The target was the phosphatase NudJ from Pseudomonadota.

Target sequence: MIWTPHVTVAAVAEENGRFLLVEEVVDGRRCFNQPAGHWDPGETLLEAVTRETLEETGHFFRPEYLTGIYHWEYPAKNLTYLRFAFGGHLGTRDTSRALDAGIIGPVWLTPEEMAAREGEMRSVMVQRCMADYRAGQRYPLELLHMV

Starting minibinder sequence: LKGWPSLEELRREIEEHLPETRAKYLRVLDEAIAASARGDKEAEKKARRTLMKAIYRAKGEGRV

Structure prediction before any mutation:
């Protein structure tokens, strides 16, 4: 068996003090996450985060900086995740596109609402990415090199 | 398709992890096979991505 970490991307988008999240059912339980998903073969990390945000919310997302890169060990599953979280802004929503299966839809929550619903967040990374974004943590996209 | 699981690997994953939805995802696999045969890489990637998302979800390895 070959150990392989799950490399994922996530979009941190704020409008009027509210954060874009995605409501989903996982193992019969409702939860919230940033628009997020796996980095797939043949795409850049930037292409992945734009694709996942479009698929899950219908919004075009323009990544402008990294909020952070997060290593999370999911203890109950013995899984390793490496999340690249991007800050940026949303463009026009494409309502002609069907959302991914299992996605209920986009929802906008304040940080206070997210704190009150901490048990419904998909992982500890959801709150952490939002908090780091609010603290002004930004790294230039030039950190990511295609060689 | 470079970097992606083989179509045979995907068939094994469907049979092992998606027994209740097997017919649905075997049809998606057939779409990937057909797209591969005609050289339509974008259609093949789309079908493969649908399969991978279902497999990840079934294994508890979904979007985080």

All structures and outcomes below were predicted computationally, and none was tested by experiment.

Round 1 introduced G62D at binder Gly62, a loop residue whose backbone hydrogen-bonded to target Tyr81. Compared with the starting design, which served as the template, the variant showed essentially no change in predicted affinity and was not kept. Asp62 retained the bond and formed a salt bridge with target Arg122, a benefit possibly offset by repulsion from target Glu24.

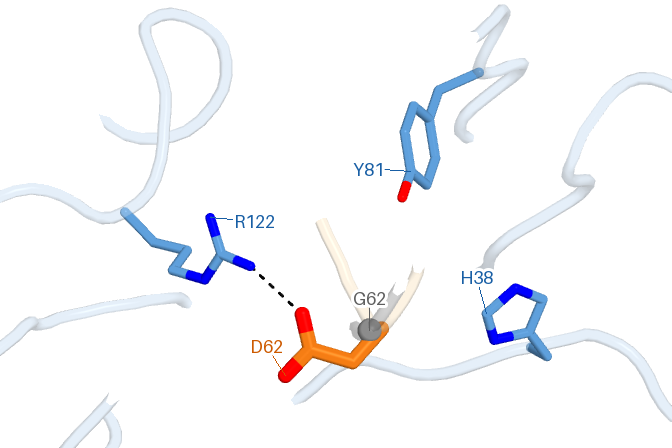
G62D is shown with the old side chain in gray, the new one in orange, and target His38, Tyr81 and Arg122 in blue. Only one of the repeated predictions is pictured each time, with dashes for its possible hydrogen bonds; some don't hold up in repeat predictions, and the text doesn't count them.

Round 2 tested G60M in the same loop, where Gly60 grazed target Lys77, Leu79 and Tyr81. Introducing it gave far looser predicted binding. The binder could not be placed reliably, perhaps because the loop needed glycine's small size or backbone freedom.

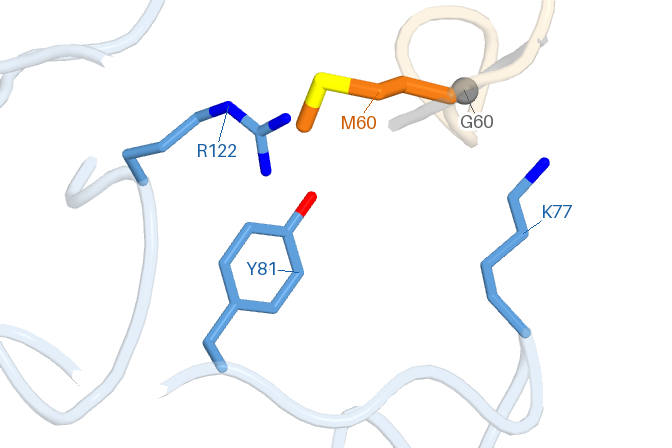
G60M is overlaid on the template's pose beside target Lys77, Tyr81 and Arg122.

Round 3 made Y56R in helix 3, where Tyr56 rested against target His6 and His38. The computed outcome was positive for binding, and the variant became the template. Arg56 gave up His6, stayed against His38 and reached target Asp40 with a salt bridge. Its long chain and charged tip probably suited a site offering both a ring and a carboxylate.

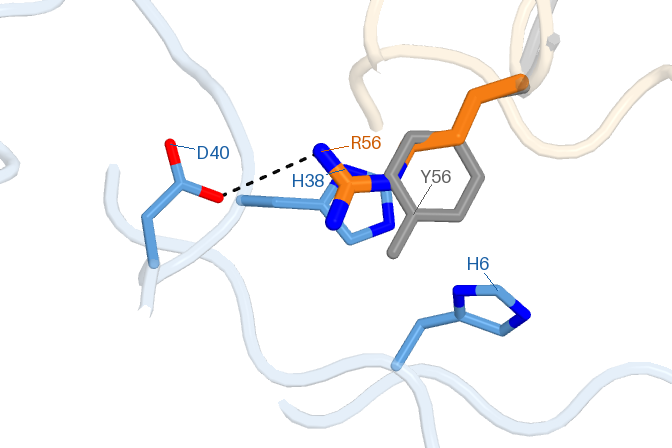
Y56R is shown with target His6, His38 and Asp40.

Round 4 combined Y25H+K53I. Binder Tyr25 in helix 2 brushed target Ala101, while Lys53 in helix 3 formed salt bridges with target Glu52, Glu55 and Asp100, near target Arg51. Bearing both mutations, the binder was predicted to bind less strongly. His25 made no stable contact and Ile53 only grazed Asp100. The lost bridges were a plausible cause, although neither mutation was tested alone.

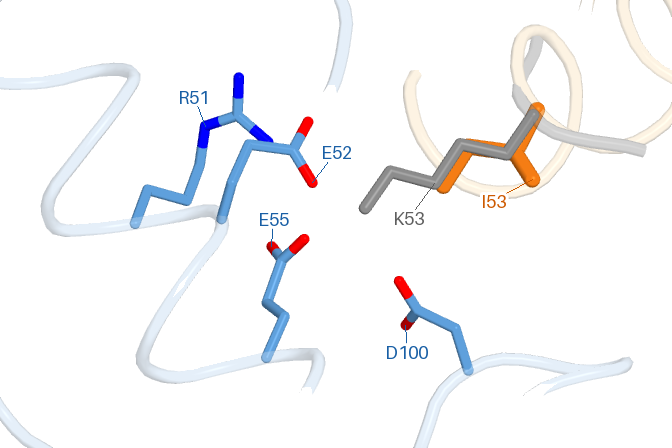
K53I is shown with target Arg51, Glu52, Glu55 and Asp100.

Round 5 tested K2H in the binder's N-terminal loop, where Lys2 lightly touched target Pro41. With it present, the modelled hold on the target stayed about the same, and the template was retained. His2 was equally peripheral, which likely explained the tolerance.

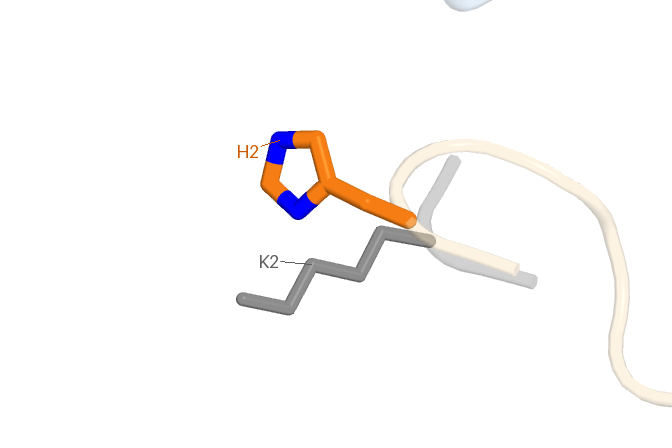
K2H is shown with no target residue near enough to draw.

Round 6 applied Y25W to the helix 2 tyrosine that brushed target Ala101. Relative to the template, predicted affinity was essentially unchanged, and Tyr25 stayed. The larger ring found no lasting contact, suggesting that this position lay outside the working interface.

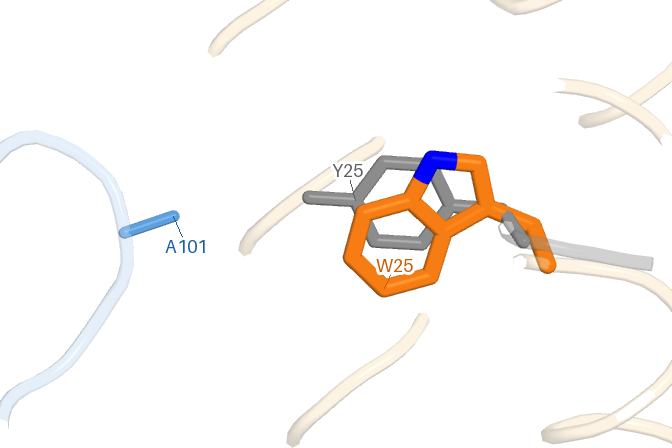
Y25W is shown with target Ala101.

Round 7 paired Y25L+R63K. Unlike the marginal Tyr25, binder loop residue Arg63 was extensively engaged: it formed salt bridges with target Glu24 and Glu56, lay against Val22 and Ile103, and hydrogen-bonded to Asn33, Gln34 and Ala36. Introducing the pair left predicted binding steady, and neither mutation was kept. Leu25 had no stable partner. Lys63 preserved both bridges and the Ala36 bond, while the backbone of binder Val64 exchanged target Thr8 for Arg83 and Ser123. Either long, positive side chain apparently served at position 63.

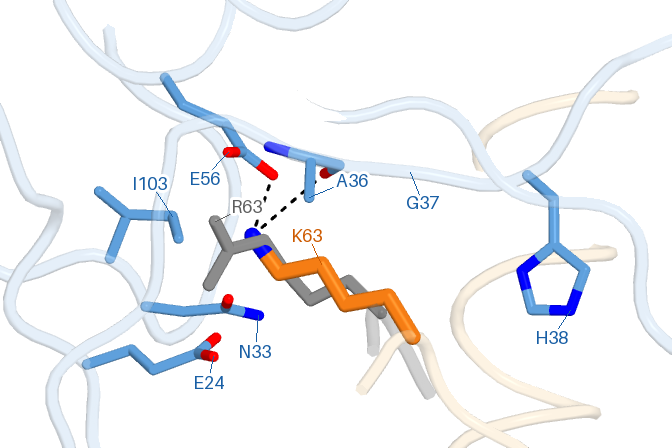
R63K is shown with target residues including Glu24, Ala36 and Glu56.

Round 8 made R56L, replacing the arginine that contacted target His38 and Asp40. Against the template, the computed outcome was negative for binding. Leu56 still leaned on His38 but could not pair with Asp40, suggesting that packing alone was a poor substitute for arginine's charge.

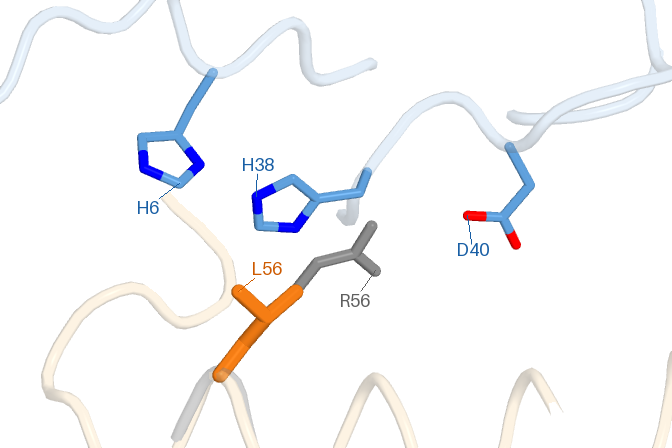
R56L is shown with target His6, His38 and Asp40.

Round 9 tested K2E+R56F, changing the lysine beside target Pro41 and the same helix 3 arginine. Bearing these mutations, the binder was predicted to bind far less strongly. Glu2 remained peripheral, and Phe56 met target His6 and His38 without a bridge to Asp40. Removing positive charge near an acidic surface may have hurt, but the two effects could not be separated.

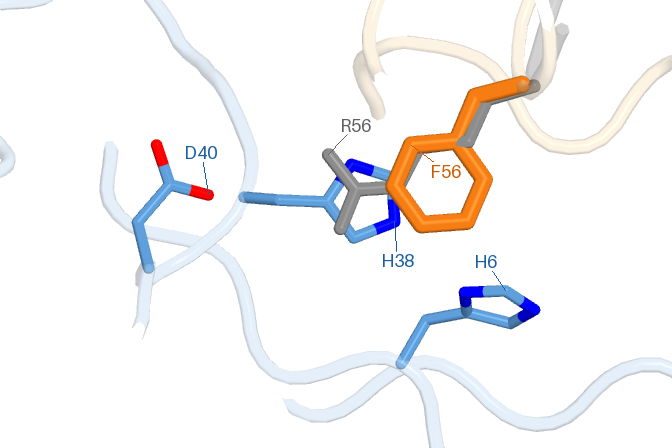
R56F is shown with target His6, His38 and Asp40.

Round 10 introduced E61Q at loop residue Glu61, which lay against target His6 and Leu79 and bonded through its backbone to target Tyr81. With glutamine present, the predicted grip held, and the template was unchanged. Gln61 kept the packing without the hydrogen bond, so shape probably mattered more here than charge.

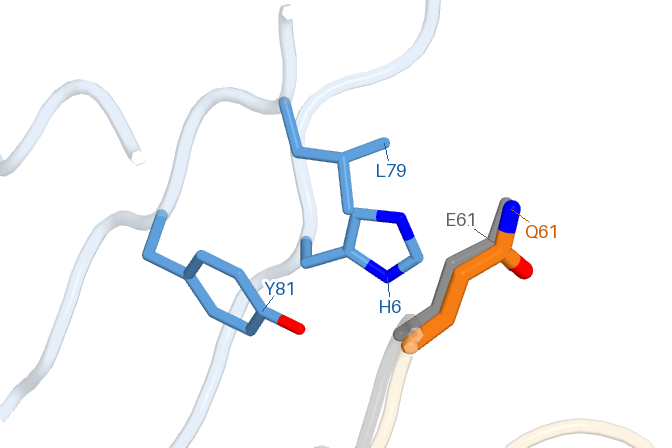
E61Q is shown with target His6, Leu79 and Tyr81.

Round 11 combined E61N+R63E, altering that glutamate and the arginine bridging target Glu24 and Glu56. Compared with the template, the variant showed a loss of predicted affinity. Asn61 still met target His6 and Leu79 but lost the Tyr81 bond. Glu63 lost both bridges, hydrogen-bonded to target His38 and sat near the like charge of target Glu52. Charge reversal at this acidic site was a likely contributor, though it was not isolated.

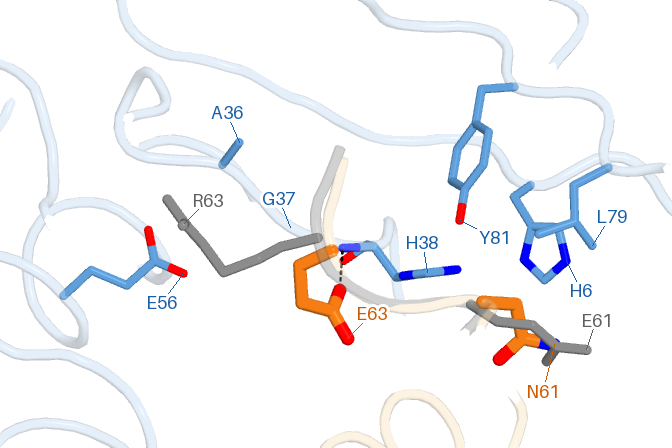
E61N+R63E is shown with target residues including His6, His38, Glu56 and Leu79.

Round 12 tested G62D+V64K. Binder Gly62 bonded to target Tyr81, while the terminal Val64 nestled against target Trp72, Tyr81 and Met125, its backbone bonded to Thr8. Introducing the pair gave tighter predicted binding, and this variant became the template. Asp62 again bridged to target Arg122. Lys64 lay along target Trp72, Tyr74, Tyr81 and the like-charged Arg122, with backbone bonds to Arg83 and Ser123. Binder Arg56 meanwhile lost its bridge to target Asp40. Because G62D alone had been neutral on the starting design, the gain probably came from V64K or the combination. Lysine's methylene chain can pack against aromatic rings, and Asp62 may have eased its repulsion from Arg122.

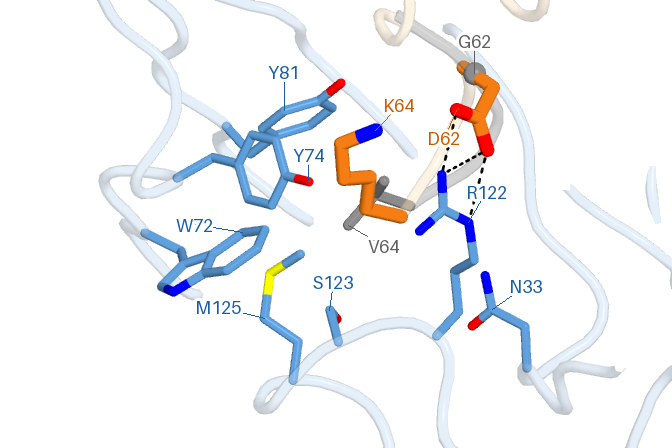
G62D+V64K is shown with target residues including Trp72, Tyr74, Tyr81 and Arg122.

Round 13 paired Y25W+K53R, replacing the tyrosine near target Ala101 and the lysine bridging target Glu52, Glu55 and Asp100. The computed outcome was strongly negative for binding. Trp25 made no stable contact and Arg53 kept the bridges, so local contacts did not explain the drop. Farther away, binder Arg63 shifted from target Glu24 toward Trp72 and Tyr74. The earlier neutrality of Y25W pointed to K53R or the combination, perhaps acting through this rearrangement.

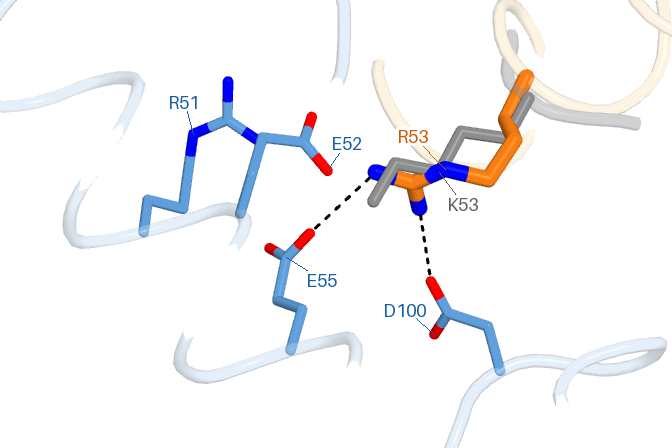
K53R is shown with target Arg51, Glu52, Glu55 and Asp100.

Round 14 made R57H+K64E. Binder Arg57 in helix 3 hydrogen-bonded to the backbone of target Val25, and binder Lys64 occupied the aromatic patch. Bearing both mutations, the binder was expected to bind much less strongly. His57 only skimmed target Val26 and Asp27. Glu64 gained a salt bridge with target Arg83 but left Tyr74 and Ser123, and binder Arg63 lost its bridge to target Glu24. Either mutation could have unsettled the C-terminal loop.

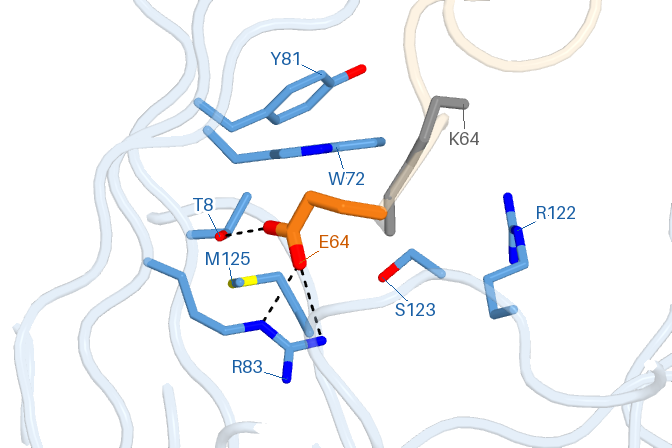
K64E is shown with target residues including Thr8, Trp72, Tyr81 and Arg83.

Round 15 tested W4I in the N-terminal loop, where Trp4 covered target Asp40 and Pro41. With isoleucine present, the modelled hold loosened. Ile4 reached only Pro41, suggesting that the broad indole ring was needed to span both residues.

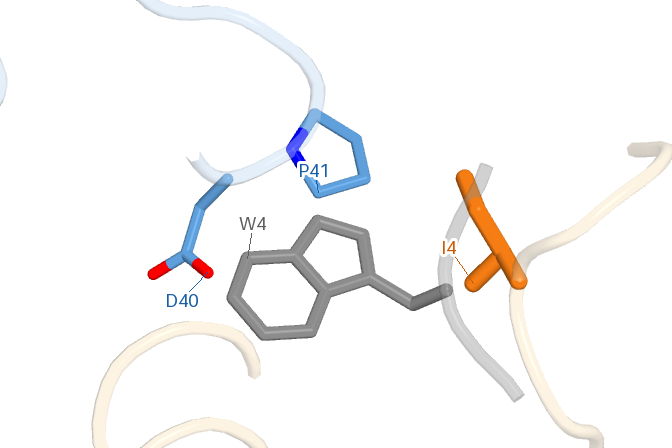
W4I is shown with target Asp40 and Pro41.

Round 16 combined W4I+E61F, replacing that tryptophan and the glutamate beside target His6, Leu79 and Tyr81. Compared with the template, the variant showed a large loss of predicted affinity. No reliable binding geometry emerged, leaving no contacts to interpret. Since W4I alone had cost less, the bulky Phe61 probably added to the damage.

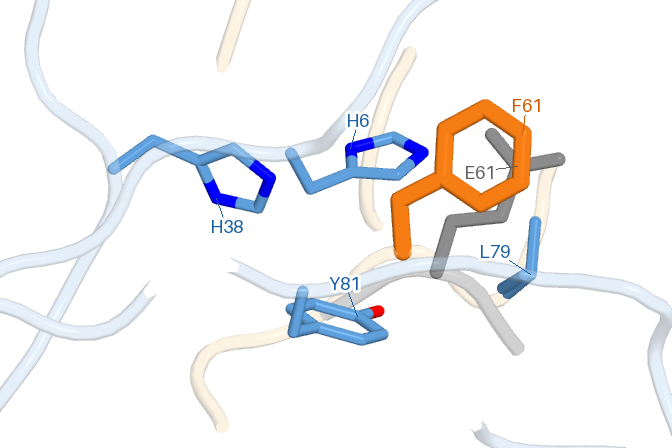
E61F is shown with target His6, His38, Leu79 and Tyr81.

The best design was the round 12 template, carrying Y56R+G62D+V64K. Its interface was modelled with confidence, and its predicted binding was far better than that of the starting design.

Final sequence: LKGWPSLEELRREIEEHLPETRAKYLRVLDEAIAASARGDKEAEKKARRTLMKAIRRAKGEDRK

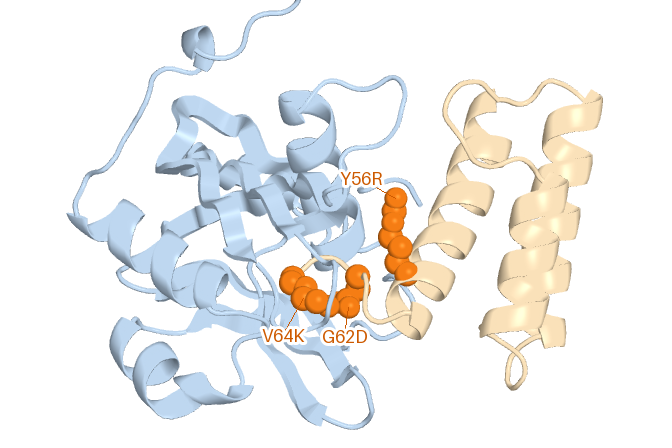
The final complex is shown with the target in pale blue, the binder in pale orange and the mutated side chains as orange spheres.

Overall, the predictions favored a binder presenting positive side chains from helix 3 and the C-terminal loop to the acidic surface of NudJ. They preferred lysine at position 53, facing target Glu52, Glu55 and Asp100, and arginine at 56, against target His38. Arginine or lysine served at 63, between target Glu24 and Glu56. Binder Arg49 bridged to target Asp40 and Glu43, and binder Arg57 bonded to target Val25, although neither was tested alone.

Packing was best supplied by tryptophan at 4 and glutamate or glutamine at 61, with binder Asp62 and Lys64 together engaging target Arg122 and the aromatic patch. Positions 2 and 25 offered little. The predictions argued against methionine in place of Gly60, a smaller residue at 4 and hydrophobic residues at 56. Less certainly, because the evidence came from paired mutations, they also disfavored replacing Lys53 or Arg57, an aromatic ring at 61, and acidic residues at 63 or 64.